# Fitting a minibinder to a DUF4375 protein from Stenotrophomonas

An acidic surface interrupted by tyrosines and glycines poses a mixed chemical problem. Its carboxylates give up water only at a cost, its aromatic rings offer places to pack, and its exposed backbone needs precisely aimed hydrogen bonds. Our target, a DUF4375 domain-containing protein from Stenotrophomonas, presents such a site across its helices and loops.

Target sequence: MQDQRYFAINALINDVYRGGLDAYFQNSAGGYIAEALAGLGEMQQLDVRDIVLAAQQLLFGNEAMEDHHAQRRLQIYRADGYLDDEVETALDALDGRFYALVDDGQLEELLKAYAERHRLYAAF

Starting 85-residue minibinder: MEAEAEAIDDNRFRGPVRIDDRLLRMRIKRRPHGYAVFINVDNRNLEAEVLSVERDGNVKTIVFRLPDDSGRIVRLRVRAPPPAR

The two are predicted to dock like this:
Amino acid sequence: MQDQRYFAINALINDVYRGGLDAYFQNSAGGYIAEALAGLGEMQQLDVRDIVLAAQQLLFGNEAMEDHHAQRRLQIYRADGYLDDEVETALDALDGRFYALVDDGQLEELLKAYAERHRLYAAF
Amino acid sequence: MEAEAEAIDDNRFRGPVRIDDRLLRMRIKRRPHGYAVFINVDNRNLEAEVLSVERDGNVKTIVFRLPDDSGRIVRLRVRAPPPAR
């Protein structure tokens, strides 16, 4: 449980920092969103959690997310590979807020402490 | 491989880029630690592995690996439009 939450949040941070929130949702890491949201809630990172939820609503609307990342790409992007301009602009703003909150709140340090508290680095 | 593009703004680029004999639809966007590059391949939006980014004046050189089975490496020069005099 906690090891899946740690993994999910670490993958979320890495993917959003590398490619943005749409990259997260179109990659395999996006399949662990339930674990990421639960872990962010447990760690009292509610503003970060709300940004991820806002991005989910922005990219998928009322459509249920597909489980496989290849199908999520089809839900997110047009056939030409682009987002609608309004969606891309709103997403860029969410990315910026994500980066600011993670940097200011030192989420990566909190995640390390979470892993240490729950002994999550003992596998293999 | 070498390619060139002209951007309308420093943070994002979107449009076709000629790489060898192909026109590939690309999105490039600024991230805290560099740039993200997305390429439409066979109607799929794939993230390319960015290897390096260098800036020289109004030109950014982005080196990335094509996200196809070839794994070829592209050196892309992205030029901002003047007002330069």

At the start, binder R14, R27, K29 and R31 pair with target carboxylates, while binder E47 pairs with target R18. All structures and effects described here come from computation, with no experiment behind them. Each variant is built on the best design so far and compared with it, and every change is to the binder.

## N43D

N43D is favored by the calculation and is carried forward. This loop asparagine only grazes target L74 and A79, and the aspartate grazes A79 alone. Such faint contacts do not explain the gain.

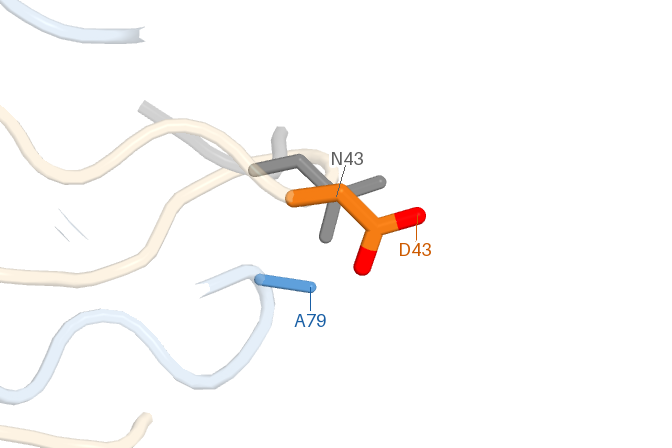
N43D near target A79, with the old side chain in gray, the new one in orange and target residues in blue. In every panel, a dashed line is a polar contact in that particular model; the text counts only contacts that most of the models share.

## F38Y

F38Y is predicted to bind far more weakly. On strand 4, binder F38 rests against target A23, but the tyrosine variant cannot be placed reliably. The added hydroxyl may lack room or a hydrogen-bonding partner there.

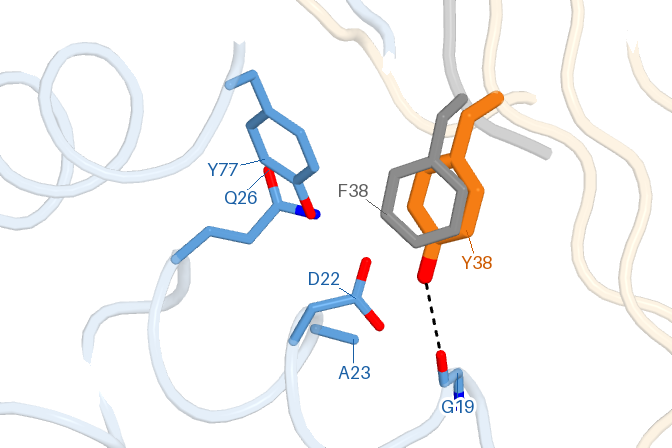
F38Y with target G19, D22, A23, Q26 and Y77.

## N45D

N45D is strongly disfavored by the calculation. Binder N45, on strand 5, lies against target Y77, and with aspartate no dependable complex emerges. The shape hardly changes, so the new charge or the lost hydrogen-bond donor may be the trouble in this design.

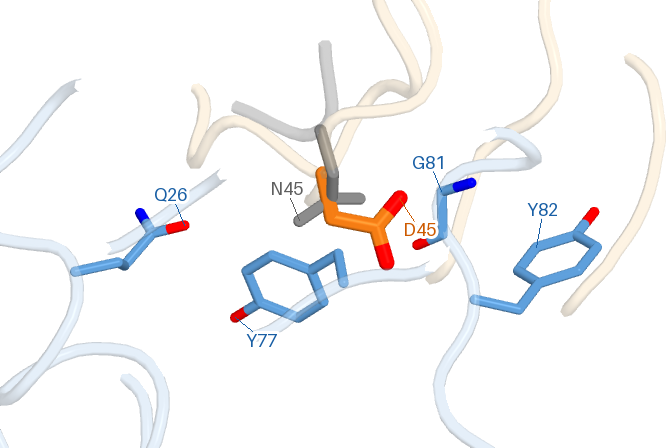
N45D overlaid on the earlier pose, with target Q26, Y77, G81 and Y82.

## A36Q, N40L and D43L

Together, A36Q, N40L and D43L are computed to be highly unfavorable, leaving the binding mode uncertain. Binder A36 and D43 have only glancing contacts, but N40 on strand 4 hydrogen-bonds to the backbone of target A79 and D80. A leucine side chain cannot do that, though any of the changes could be responsible.

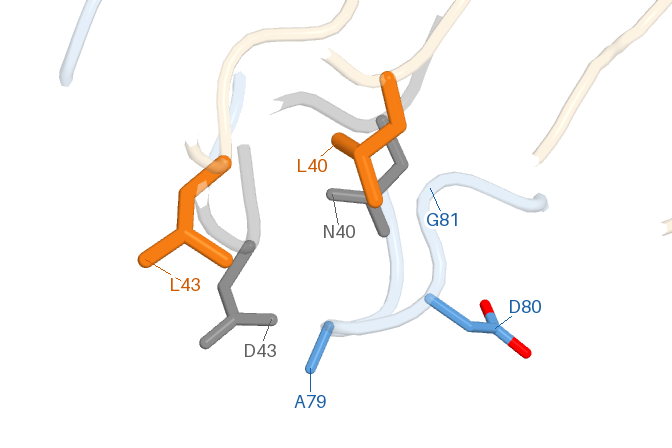
N40L and D43L beside target A79, D80 and G81.

## I8V

I8V is predicted to bind more tightly and is kept. Neither isoleucine nor the smaller valine touches the target consistently from this spot on strand 1, so the contacts offer no explanation.

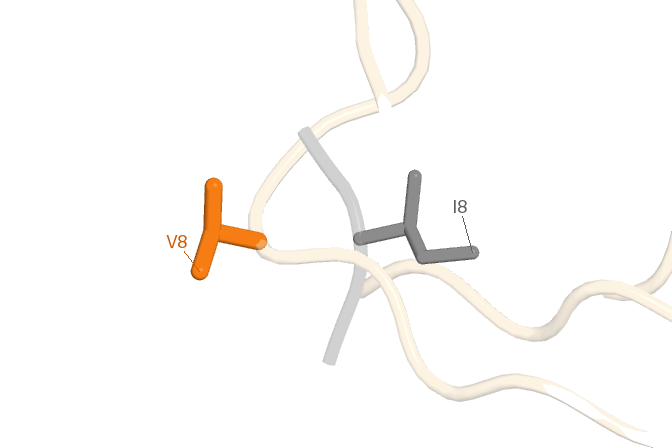
I8V, with the old binder overlaid on the new pose and no target residue close enough to draw.

## P16L and K29A

The calculation heavily disfavors P16L with K29A and finds no convincing pose. Binder P16 merely brushes target Y82, whereas K29 on strand 3 forms a salt bridge with target D22 and a hydrogen bond to the G19 backbone. Losing that amine is a plausible cause, but replacing the proline could also matter.

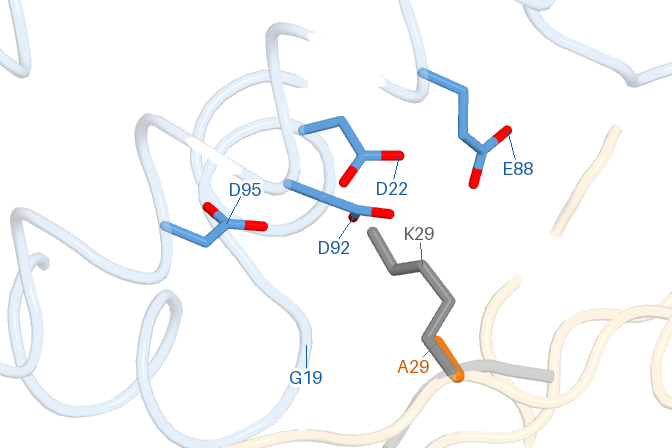
K29A overlaid on the earlier pose, with target G19, D22, E88, D92 and D95.

## N45D

N45D, now on the design carrying V8, is predicted to bind much more weakly. The asparagine nestles against target Y77 and G81, while the aspartate variant has no settled position. A carboxylate may be costly to shield from water in this arrangement.

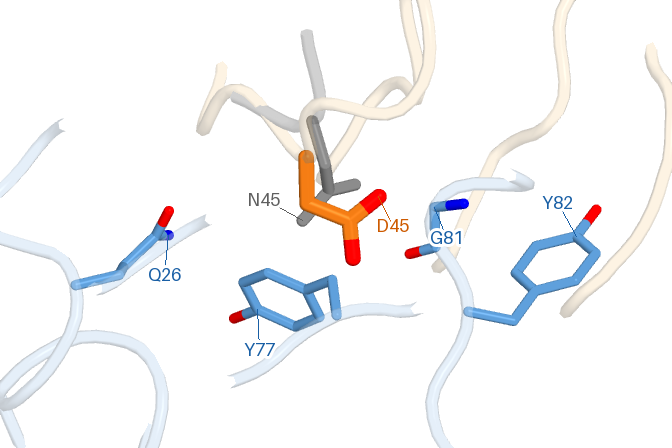
N45D superposed on the earlier pose, near target Q26, Y77, G81 and Y82.

## R14Y and E47D

R14Y plus E47D is computed to be very unfavorable, with no trustworthy complex. Binder R14, on strand 2, sits near the like-charged target R78, yet it packs against Y82, hydrogen-bonds to the L83 backbone and pairs with D85. Tyrosine gives up that charge, and the shorter aspartate at binder position 47 may not reach target R18. Their effects cannot be separated.

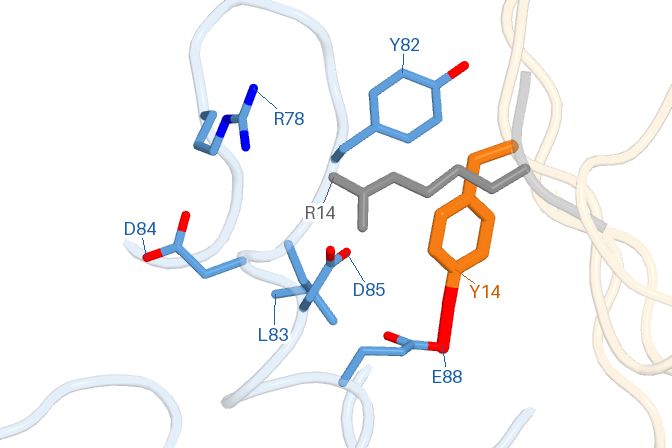
R14Y among target R78, Y82, L83, D84, D85 and E88.

## R14I, A36T and N40E

R14I, A36T and N40E are strongly disfavored as a set, and the calculation cannot seat the binder with confidence. Isoleucine offers neither arginine's salt bridge to target D85 nor its hydrogen bond to L83. Glutamate replaces an amide bonded to the target D80 backbone, and threonine adds bulk near target R18 and G19. Each could contribute.

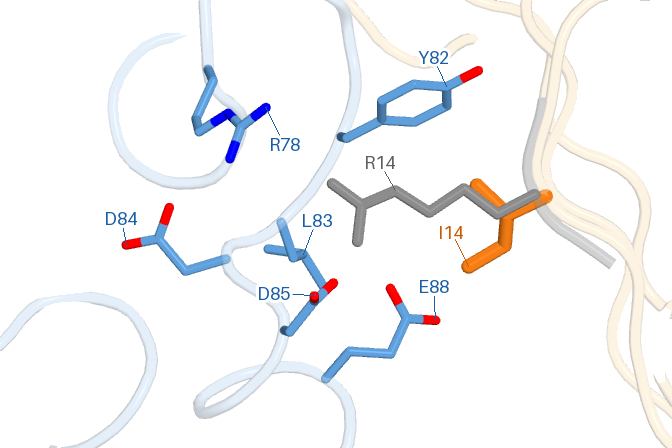
R14I overlaid on the earlier pose, with target R78, Y82, L83, D85 and E88.

## L46K

L46K is predicted to bind more weakly. The strand 5 leucine packs against target R73, while lysine makes no lasting contact, perhaps because the positive charges repel. A new hydrogen bond from binder N45 to target Q26 apparently does not compensate.

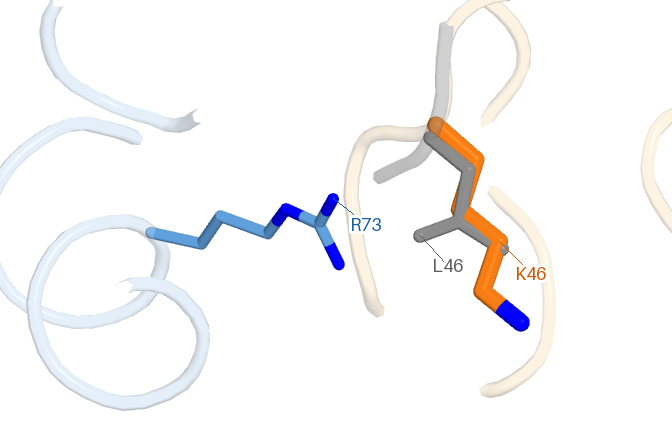
L46K beside target R73.

## M26L and R31I

The calculation favors M26L with R31I, and both are carried forward. On strand 3, methionine only skims target Y82, whereas L26 hydrogen-bonds to it through the binder backbone. In the loop, I31 keeps arginine's packing against target R18 and G19 but gives up its salt bridge to D95 and hydrogen bond to Y99.

Binder K29 picks up target D95, which may cushion that loss. Binder N45 trades packing on target G81 for a hydrogen bond to its backbone, and binder R44 comes close to target R73. Neither change can be credited alone.

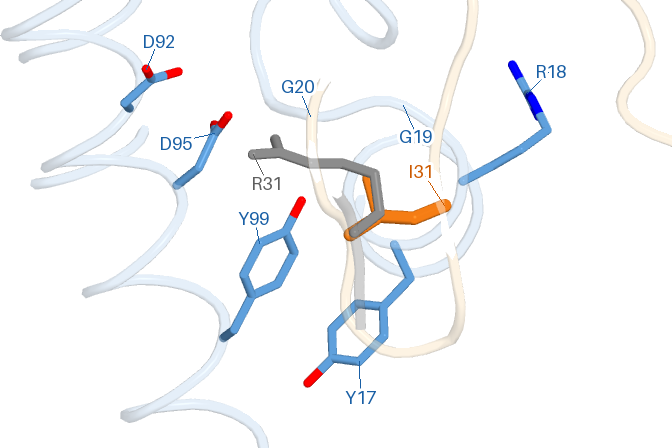
R31I with target Y17, R18, G19, D92, D95 and Y99.

## R44Q and P81R

R44Q with P81R is computed to be roughly neutral and is not kept. Glutamine on strand 5 removes a positive charge near target R73, barely reaching that residue, and binder position 81 has no steady contact either way. The apparent repulsion may cost little, unless the changes offset each other.

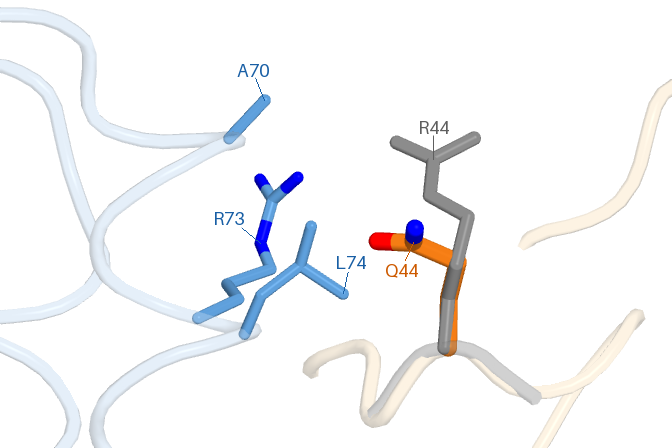
R44Q near target A70, R73 and L74.

## P32H and F38L

P32H combined with F38L is predicted to bind far more weakly. The loop histidine keeps proline's packing against target Y17 and Y99 and adds a hydrogen bond to D103, while binder R12 gains one to target T89. However, leucine loses phenylalanine's contact with target G19 and A23. Binder N45 also leaves target Y77, and binder E47 loses a hydrogen bond to target N27. Taken with F38Y, this suggests a close fit around the phenyl ring, although the histidine may share the blame.

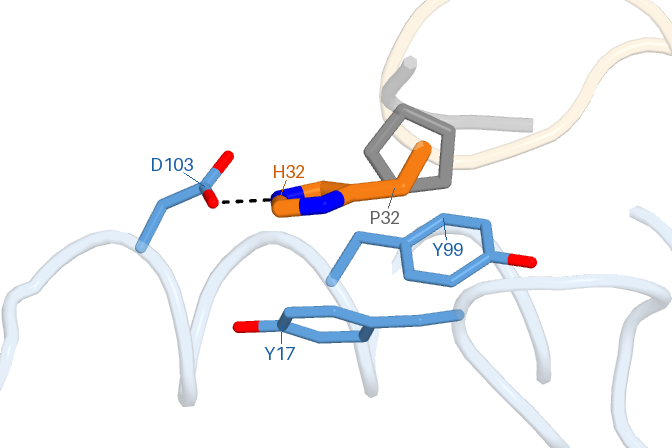
P32H with target Y17, Y99 and D103.

## L26F, R27K and I31V

L26F, R27K and I31V together are computed to be highly unfavorable and give no reliable pose. Binder R27, on strand 3, bridges target D22 and E88 and packs against Y82. Lysine keeps the charge but lacks the broad, flat guanidinium group. Extra bulk at binder position 26, near target Y82, or thinner packing from position 31 against target R18 and G19 could also hurt.

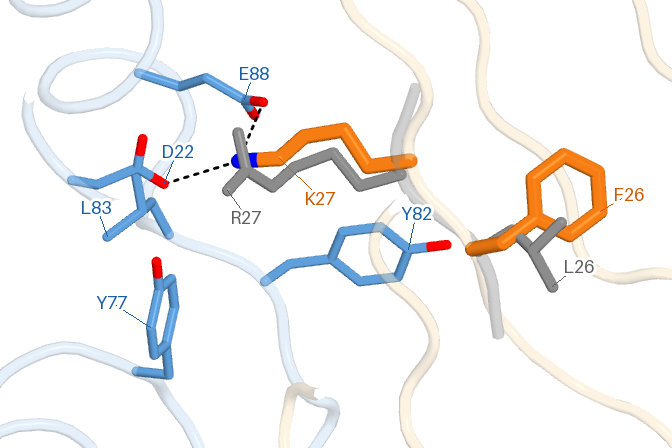
R27K and L26F with target D22, Y77, Y82, L83 and E88.

## D10P and N45D

D10P with N45D is strongly disfavored by the calculation, leaving the binder's placement unresolved. Binder D10 has no persistent target contact, though proline would constrain its loop. Binder N45 now packs against target Y77 and hydrogen-bonds to Q26 and the G81 backbone, a network that aspartate could disturb.

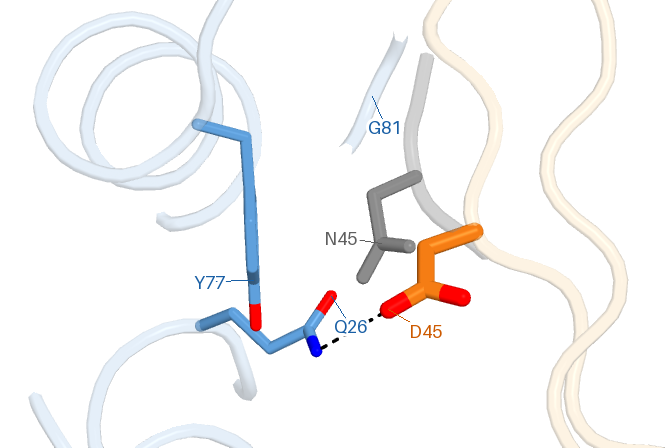
N45D beside target Q26, Y77 and G81.

## N45D

N45D alone, on the design carrying L26 and I31, is predicted to bind much more weakly. No credible pose replaces the asparagine's contacts with target Q26, Y77 and G81. Proline at binder position 10 is therefore not needed for a large loss.

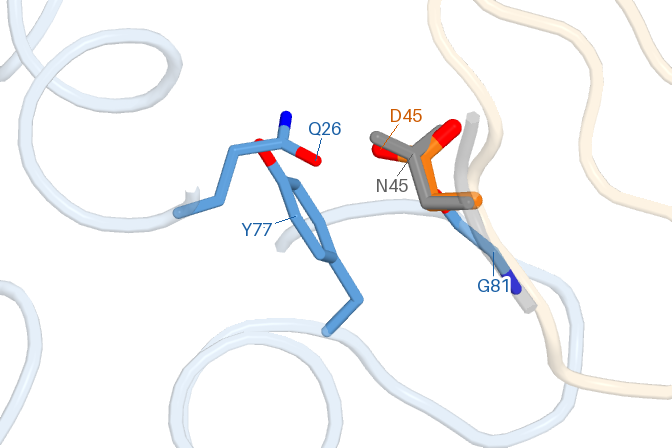
N45D laid over the earlier pose, with target Q26, Y77 and G81.

## N40D and N45D

Pairing N40D with N45D is computed to be very unfavorable, and the complex is again poorly defined. These binder asparagines hydrogen-bond to the backbone of the target loop from A79 to G81. Aspartate side chains cannot donate to backbone carbonyls, and they bring negative charge near target D80. Since N45D alone is so costly here, the effect of N40D stays unknown.

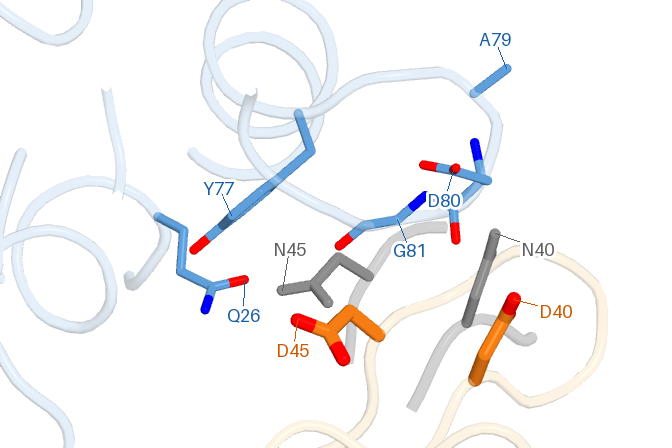
N40D and N45D with target Q26, Y77, A79, D80 and G81.

## D9S, P16R and N45D

D9S, P16R and N45D together are predicted to bind more tightly, and all are kept. On strand 1, binder D9 has no steady contact, but S9 packs against target D92 and hydrogen-bonds to it. Binder V8 now meets target D85 and E88, and the binder D10 backbone bonds to D92. Binder R16, like the proline, only brushes target Y82.

Binder D45 keeps the hydrogen bond to target Q26 but loses Y77 and G81. Binder R12 gives up its salt bridge to target D92, and binder R14 parts from both target E88 and R78. Removing an acid and adding a base may suit this acidic surface enough to accommodate D45, whose effect evidently depends on context. No single change can claim the gain.

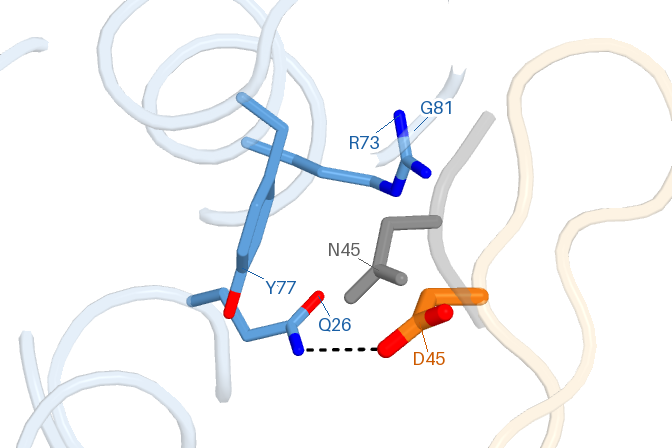
N45D with target Q26, R73, Y77 and G81.

## E47P

E47P is disfavored by the calculation. The glutamate's salt bridge to target R18 disappears, and proline makes no steady contact in its place. Proline may also distort strand 5.

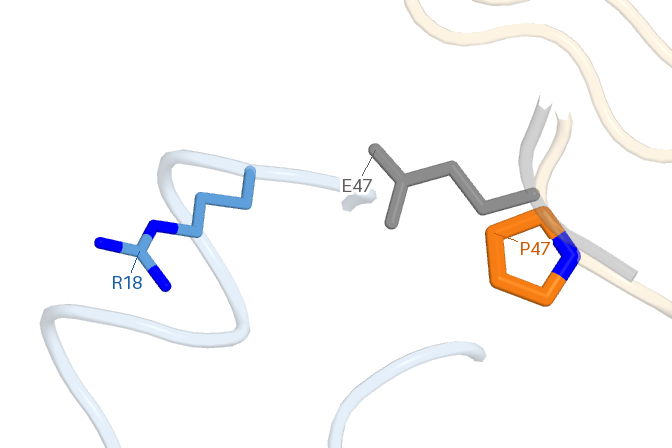
E47P beside target R18.

## The final design

The overall best design carries I8V, D9S, P16R, M26L, R31I, N43D and N45D. It is predicted to bind far more tightly than the start, with a confidently modelled interface.

Final sequence: MEAEAEAVSDNRFRGRVRIDDRLLRLRIKRIPHGYAVFINVDDRDLEAEVLSVERDGNVKTIVFRLPDDSGRIVRLRVRAPPPAR

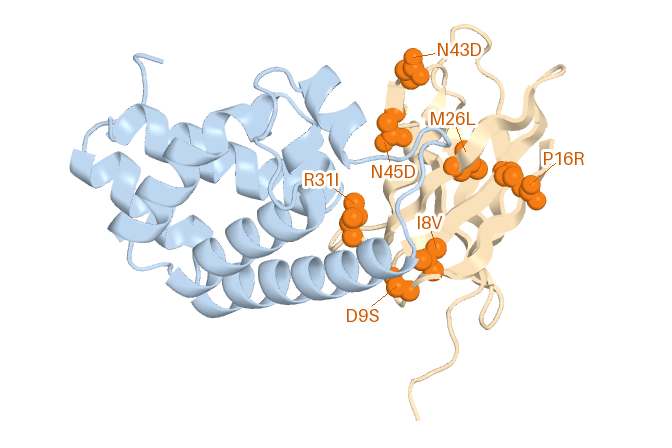
The final complex, with the target in pale blue, the binder in pale orange and side chains that differ from the start as orange spheres.

## What this target wants

The predictions favor long, basic side chains facing the target's acids: binder R12 against D22, E88 and D95, R14 against D85, and R27 and K29 against D22. Binder R14, R25 and R27 also pack around target Y82, to which the binder G15 backbone hydrogen-bonds. Target D92 takes hydrogen bonds from binder positions 9 to 11, including a small serine, and target R18 pairs with binder E47.

For packing, the favored design has phenylalanine at binder position 38 against target G19, isoleucine at 31 against R18, proline at 32 against Y17 and Y99, and asparagine at 40 against G81.

The calculations argue against tyrosine at binder position 38, lysine at 46 and proline at 47. They also caution against replacing binder R14, R27, K29 or N40, though those were only changed in combinations. Aspartate at 45 is strongly disfavored except alongside S9 and R16, so the predictions support it only in that company.